# Changing a nanobody against cytochrome b-c1 complex subunit 7

The target is eukaryotic cytochrome b-c1 complex subunit 7: MQLREAAHRSLLSAALRRREMLASLWNRASTAYRAKVGRELSNHGLLYEDCLIETEEVKLALKRLPPDVLNAREQRLKRAMVLSSQIKTLPPEVAEKLDPFESYLGPYLEQVKKEKEELLLTK

The starting nanobody, numbered sequentially along its chain: QVQLVESGGGLVQAGGSLRLSCAASGSISSAIMMGWYRQAPGKQRELVAAIKSNGYILYADSVKGRFTLSRDNAKNTVYLQMNSLKPEDTAVYYCNVLGLGNYWGQGTQVTVSS

The predicted pose of the binder on its target:
């Protein structure tokens, strides 16, 4: 009886340690991937949120952007397309000033999602 | 990570047609621009045709009316239909996807004989 309980606790402890190690490896891999994506975005002067798939929620969120934020986004996209068509990247001193993970759309996306969720509850 | 594999290149007589395919290993729906470039021997790589995220398609002047770009998001594939081919179209054709990263295929040779 005590041997079986000790073996059960040992198996649970080992499983927990394995999960923690796998989570740590995943976090390190995610950090490396994020750094790689950030460098590529910065090379073309893009933000992560510039590249989101234009679902209905994203389209609605885009319509809510302040005009100056929307215009800045459009100029970033235009610049990136010109650079890509010329097979060029931004100078490093320009690229390094960009924070490619700066969020400008996220708050509006959350707003849209909450409104859709509330609408479903009223049905 | 997106990997791009081109196919459909080959040897064709002038006036003939080829259809190039570019299969992506990941979703291309998030791309802000995707399309085809080409590089002839001794020349710089140049844009042939690209589709923007808003659906607008840009063609090089030299291929307008002869080439048609399309995509199939369900298959993660971009196509280039090339009609009325000329010897000047001879080049290595590269697929490109720009979005979260800038991805290039290995290239496919197109040779148009007179």
């Amino acid at each position: 009886m005590q041997l079986r309980e000790a073996a059960h606790r040992s198996l649970l402890s080992a499983a927990l340690r394995r999960r923690e190690m796998l989570a740590s490896l995943w976090n390190r891999a995610s950090t490396a991937y994020r750094a790689k994506v950030g460098r590529e975005l910065s090379n073309h002067g893009l933000l992560y949120e510039d590249c989101l798939i234009e679902t209905e929620e994203v389209k609605l969120a885009l319509k809510r952007l302040p005009p100056d934020v929307l215009n800045a986004r459009e100029q970033r996209l235009k610049r990136a397309m010109v650079l890509s068509s010329q097979i060029k990247t931004l100078p490093p001193e320009v690229a390094e000033k960009l924070d490619p993970f700066e969020s400008y759309l996220g708050p509006y996306l959350e707003q849209v999602k909450k409104e859709k969720e509330e609408l479903l509850l009223t049905k | 990570q997106v990997q791009l594999v081109e196919s459909g290149g080959g040897l064709v007589q002038a006036g003939g047609s080829l259809r190039l395919s570019c299969a992506a290993s990941g979703s291309i729906s998030s791309a802000i621009m995707m399309g085809w470039y080409r590089q002839a021997p001794g020349k710089q790589r140049e844009l042939v045709a690209a589709i923007k995220s808003n659906g607008y398609i840009l063609y090089a002047d030299s291929v307008k009316g002869r080439f048609t770009l399309s995509r199939d998001n369900a298959k993660n594939t971009v196509y280039l239909q090339m009609n009325s081919l000329k010897p000047e179209d001879t080049a290595v054709y590269y697929c490109n996807v720009l979005g979260l990263g800038n991805y290039w295929g290995q290239g496919t040779q197109v040779t148009v004989s007179s």

Nothing here was tested at the bench, so every structure and every effect on binding is a computed prediction.

## G99L

How would you describe the impact of G99L on binding? Strongly negative, according to the prediction. The binder's Gly99, in CDR3, only grazes the target's Leu41, Leu46 and Cys51. Leucine might seem a match for such hydrophobic neighbours, but the variant cannot be placed on the target with confidence. There may be no room for a side chain here, and the parent sequence stays as it is.

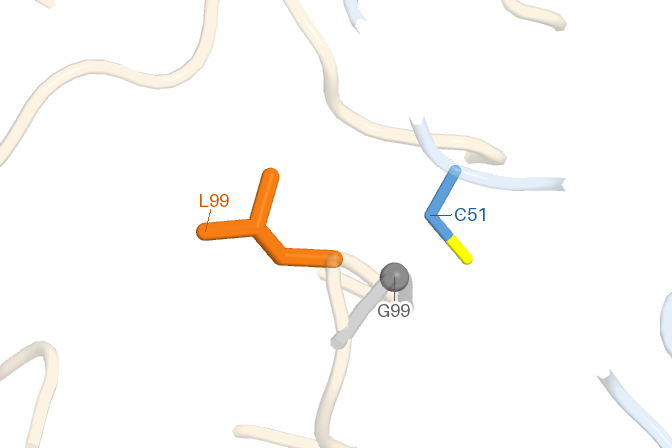
G99L laid onto the parent's pose near the target's Cys51, with the old residue in gray, the new side chain in orange and the target in blue. In every panel, a dashed line is a polar contact in that particular model; some don't hold up in repeat predictions, and the text doesn't count them.

## S53Y

Does the S53Y variant lose affinity for the target? No, predicted affinity is about the same. In CDR2, Ser53 makes only faint contact with the target's Glu54, whereas the larger tyrosine rests against the target's Leu77 and Met81. Elsewhere, the binder's framework Trp104 loses its contact with the target's Ile87. Gain and loss may cancel, and the change is not adopted here.

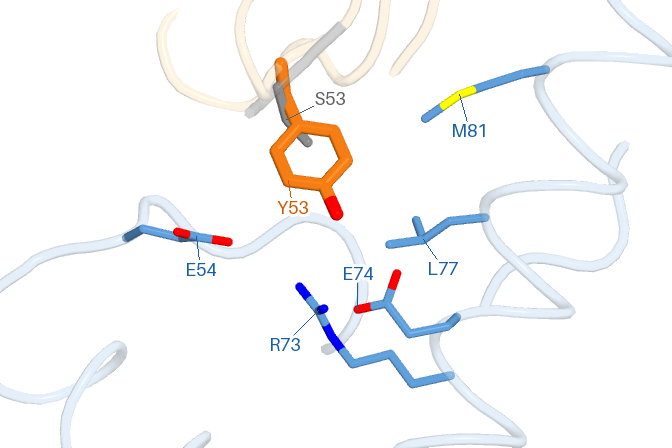
S53Y with the target's Glu54, Arg73, Glu74, Leu77 and Met81.

## L100W

Is the L100W variant worth synthesizing if my goal is tighter binding? Yes, it is predicted to bind better. Leu100, in CDR3, lies against the target's Val37, Leu41, Tyr48 and Cys51. Tryptophan gives up Leu41, keeps the others, reaches Leu52 and forms a hydrogen bond to the backbone of Tyr48. Its indole offers a broad nonpolar face and an NH donor, which probably suits a hydrophobic patch with an available backbone carbonyl. L100W joins the parent sequence.

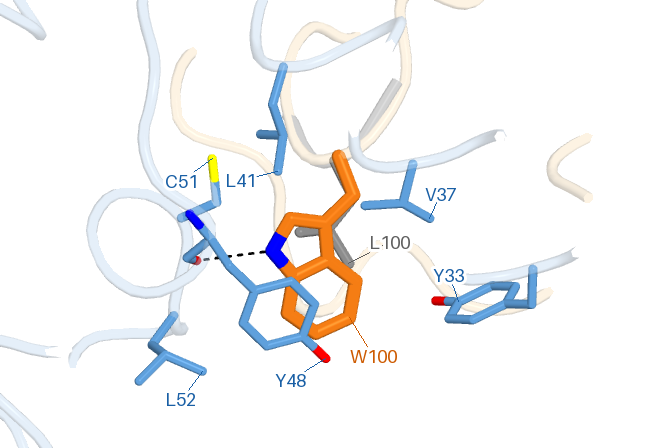
L100W among the target's Tyr33, Val37, Leu41, Tyr48, Cys51 and Leu52.

## S30R

I'm tempted to drop S30R from the panel. Would that mean missing a better binder? No, drop it, as predicted binding declines sharply. Ser30, in CDR1, just brushes the target's Cys51 and Ile53, and with arginine no reliable complex emerges. A long, charged side chain may be hard to accommodate beside these uncharged residues.

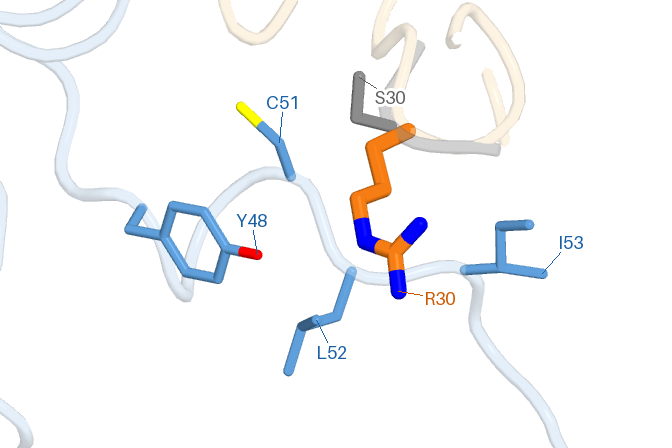
S30R beside the target's Tyr48, Cys51, Leu52 and Ile53.

## G99S

Please excuse the basic question, but what does G99S do to affinity for the target? It greatly reduces it in the prediction. Serine is a modest replacement for the CDR3 glycine that skims the target's Leu41, Leu46 and Cys51, yet it too leaves the binding arrangement uncertain. The bulk of leucine therefore seems not to be the whole problem. Even a small side chain may crowd this spot or restrict the loop, so Gly99 stays.

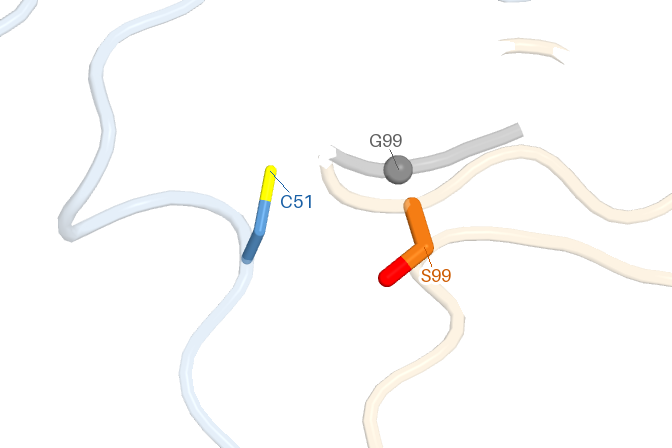
G99S near the target's Cys51.

## L98I

How is the thermodynamic favourability of binding affected by L98I? It is expected to fall steeply. Leu98, in CDR3, nestles against the target's His44 and Ala80, while the isoleucine variant has no dependable fit. The two residues are isomers, which points to shape as the cause. Isoleucine branches at the beta carbon, next to the backbone, and may crowd the loop. The parent sequence keeps leucine.

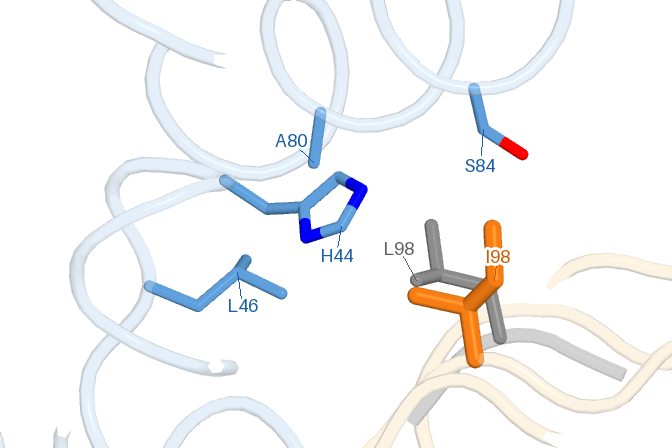
L98I with the target's His44, Leu46, Ala80 and Ser84.

## G101K

What impact does G101K have on binding? Most likely a very negative one, going by the prediction. Gly101, in CDR3, has only a glancing contact with the target's Glu40. Lysine could in principle form a salt bridge with it, but the variant yields no trustworthy complex. The loop may need the small size or flexibility of glycine more than an opposite charge, and the change is discarded.

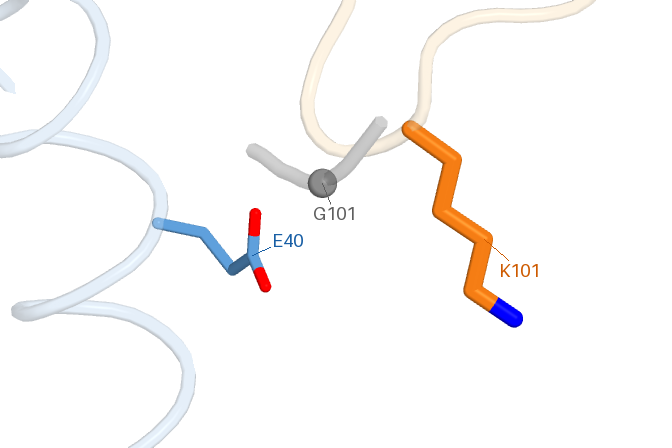
G101K next to the target's Glu40.

## L98T

Does the L98T variant lose affinity for the target? Yes, a large loss is predicted. Where the binder's Leu98 meets the target's His44 and Ala80, threonine offers a shorter, more polar side chain, and the nanobody no longer docks convincingly. Threonine shares its beta branch with isoleucine, which strengthens the suspicion that this shape fits poorly. Leu98 is retained.

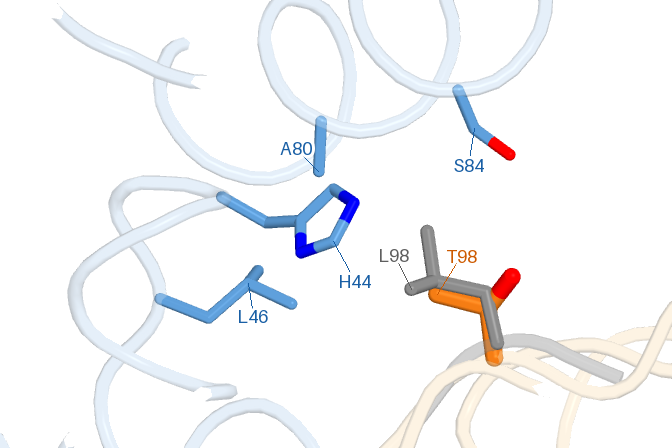
L98T with the target's His44, Leu46, Ala80 and Ser84.

## I32L

If I want tighter binding, is the I32L variant worth making? No, it is predicted to bind worse. Ile32, in CDR1, touches the target's Leu46, Cys51 and Leu77. Leucine keeps Leu46 and Leu77 but loses Cys51. Moving the branch outward preserves hydrophobicity but apparently fills the space less well, so the parent sequence keeps isoleucine.

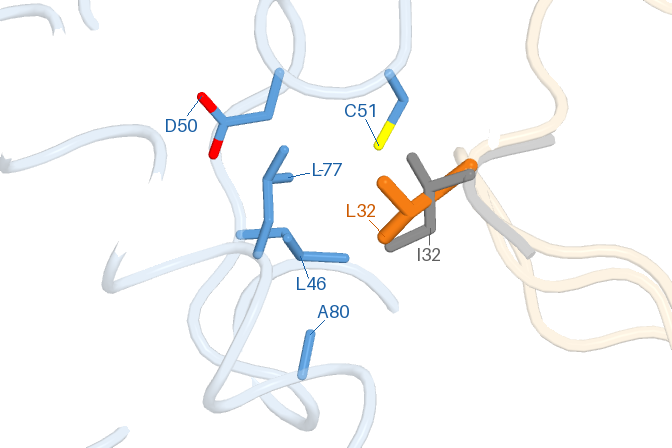
I32L among the target's Leu46, Asp50, Cys51, Leu77 and Ala80.

## N102Q

Would leaving N102Q off the panel mean missing a better binder? No, leave it off, because modelled binding is much weaker. Asn102, in CDR3, sits against the target's His44. Glutamine carries the same amide one carbon farther out, and that variant cannot be positioned with confidence. The extra length may upset a close fit, although the contacts do not establish why the effect is so large.

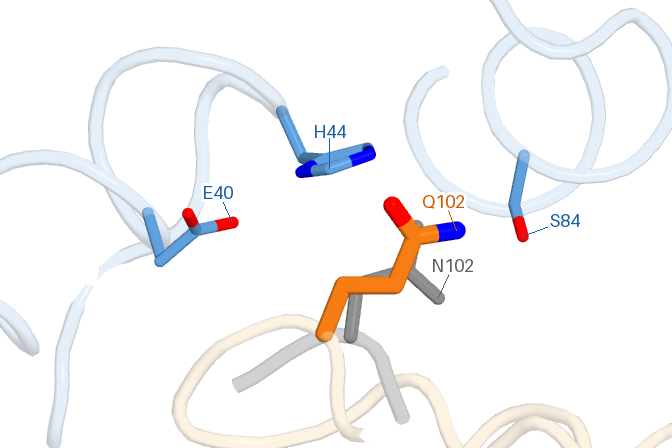
N102Q with the target's Glu40, His44 and Ser84.

## G99I

What does G99I do to affinity for the target? It lowers predicted affinity a great deal. The light contacts of the binder's Gly99 with the target's Leu41, Leu46 and Cys51 give way to an unresolved binding mode. Leucine, serine and isoleucine differ in size, polarity and branching, yet all fare alike. The position seems to need either the absence of a side chain or a backbone conformation that glycine allows, and it remains glycine.

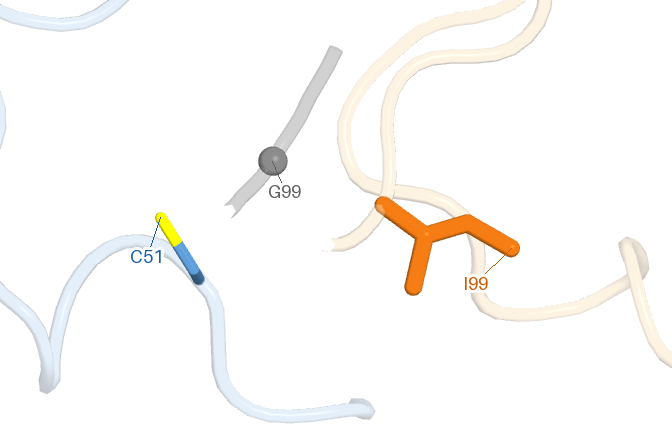
G99I near the target's Cys51.

## L98F

How does L98F affect the thermodynamic favourability of binding? It goes down in the prediction. Compared with the binder's Leu98, phenylalanine keeps the target's His44, loses Ala80 and picks up Leu46 and Ser84. Like leucine, it has no beta branch, which may be why it still docks where isoleucine and threonine do not. Its flat ring nevertheless seems a poorer fit despite the new neighbours, and the change is set aside.

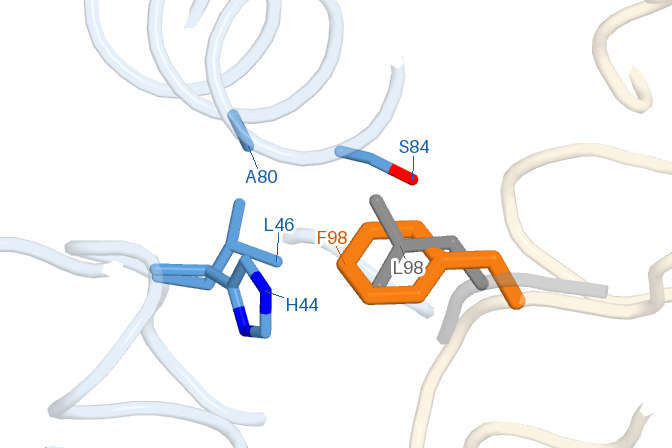
L98F with the target's His44, Leu46, Ala80 and Ser84.

## W100F

How would you describe the impact of W100F on binding? Severely negative, as modelled. The binder's Trp100 covers the target's Val37, Tyr48, Cys51 and Leu52 and hydrogen-bonds to the Tyr48 backbone. Phenylalanine has a smaller ring with no donor, and gives no credible complex. The missing bond cannot be the whole explanation, since leucine lacks it too and still docks. Shape probably matters as well, and Trp100 stays.

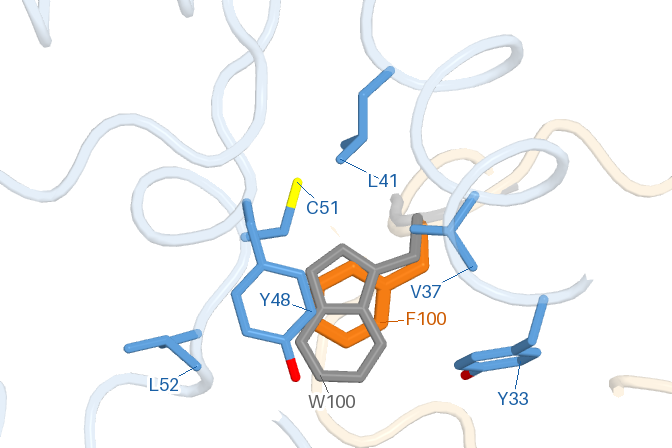
W100F among the target's Tyr33, Val37, Leu41, Tyr48, Cys51 and Leu52.

## S53Y in the L100W background

Does S53Y cost affinity when the parent sequence carries Trp100? No, it is predicted to gain affinity. Tyrosine again trades the binder's faint Ser53 contact with the target's Glu54 for packing against Leu77 and Met81. This time it also hydrogen-bonds to the target's Glu74, and the binder's Met33 gains contact with the target's Ser85.

A ring on hydrophobic helix residues with a hydroxyl reaching a carboxylate is a natural use of tyrosine. The two S53Y variants differ only at position 100, so Trp100 may seat the nanobody in a way that allows this bond. S53Y is carried forward.

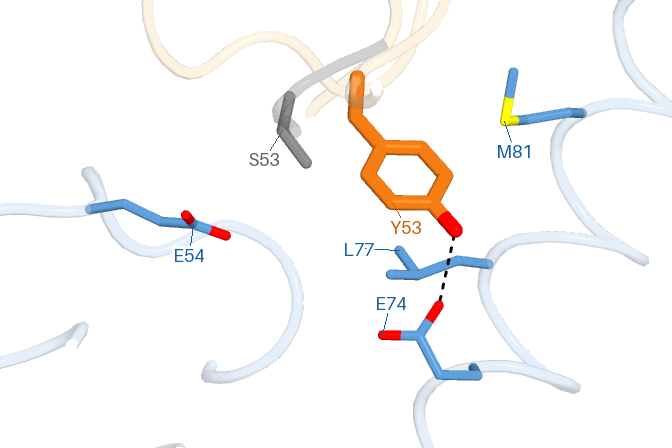
S53Y with the target's Glu54, Glu74, Leu77 and Met81.

## K52A

Is the K52A variant worth synthesizing for tighter binding? Yes, the predicted gain is large. Lys52, in CDR2, leans on the target's Met81, and alanine keeps that contact with only a methyl group. The other differences appear in CDR1. The binder's Ser29 now meets the target's Cys51, and its Ser30 lets go of Ile53 while forming a backbone-to-backbone hydrogen bond with Cys51. The binder's Met33 also reaches the target's Ser84.

Removing a long, charged side chain from beside a nonpolar methionine plausibly lets the nanobody settle more snugly. K52A enters the parent sequence.

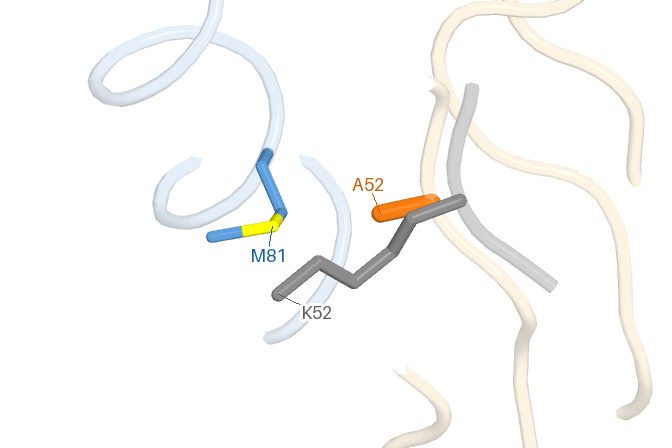
K52A against the target's Met81.

## I28L

I'm tempted to drop I28L. Would I miss a better binder? No, it is expected to bind about the same. At position 28 in CDR1, isoleucine and leucine both merely graze the target's Ile53. Branching probably matters little at such a loose contact, and the parent sequence keeps Ile28.

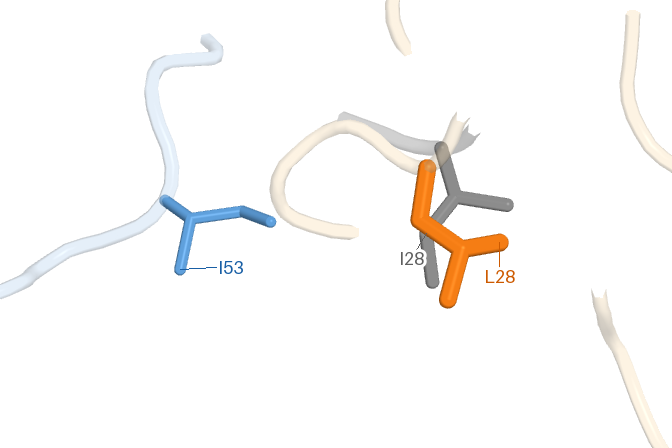
I28L near the target's Ile53.

## The resulting design

The best design carries L100W, S53Y and K52A, and is predicted to bind far better than the starting nanobody, with a confidently modelled interface.

Its sequence is: QVQLVESGGGLVQAGGSLRLSCAASGSISSAIMMGWYRQAPGKQRELVAAIAYNGYILYADSVKGRFTLSRDNAKNTVYLQMNSLKPEDTAVYYCNVLGWGNYWGQGTQVTVSS

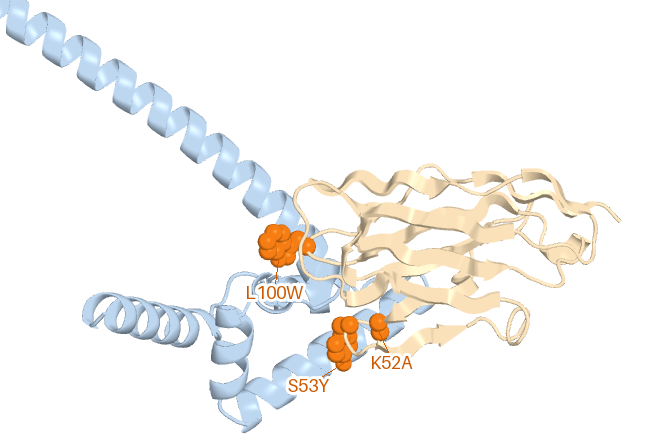
The whole final complex, with the target in pale blue, the binder in pale orange and the side chains that differ from the start as orange spheres.

## What this target wants from a binder

In CDR3, the predictions favor tryptophan at position 100, covering the target's Val37, Tyr48 and Cys51 and hydrogen-bonding to the Tyr48 backbone. They favor glycine on either side, at 99 and 101, with Leu98 and Asn102 against the target's His44.

In CDR2, they favor a small alanine at 52 beside the target's Met81 and, with Trp100 present, a tyrosine at 53 that lies on the target's Leu77 and bonds to Glu74. In CDR1, they favor Ile32 against the target's Cys51 and Leu77, and Ser30, whose backbone pairs with that of Cys51.

The binder's Met33 and its framework Tyr37, Arg45 and Leu47 complete the interface along the target's Met81, Ser84, Ser85 and Ile87, with Tyr37 hydrogen-bonding to Ser84. No variant changes them, so their preferences are unknown.

The predictions argue against side chains at 99, long charged residues at 30, 52 and 101, beta-branched residues at 98, and phenylalanine at 98 or 100. Even conservative swaps such as I32L and N102Q lower predicted binding, which suggests that this largely hydrophobic site rewards exact shape more than general chemical similarity.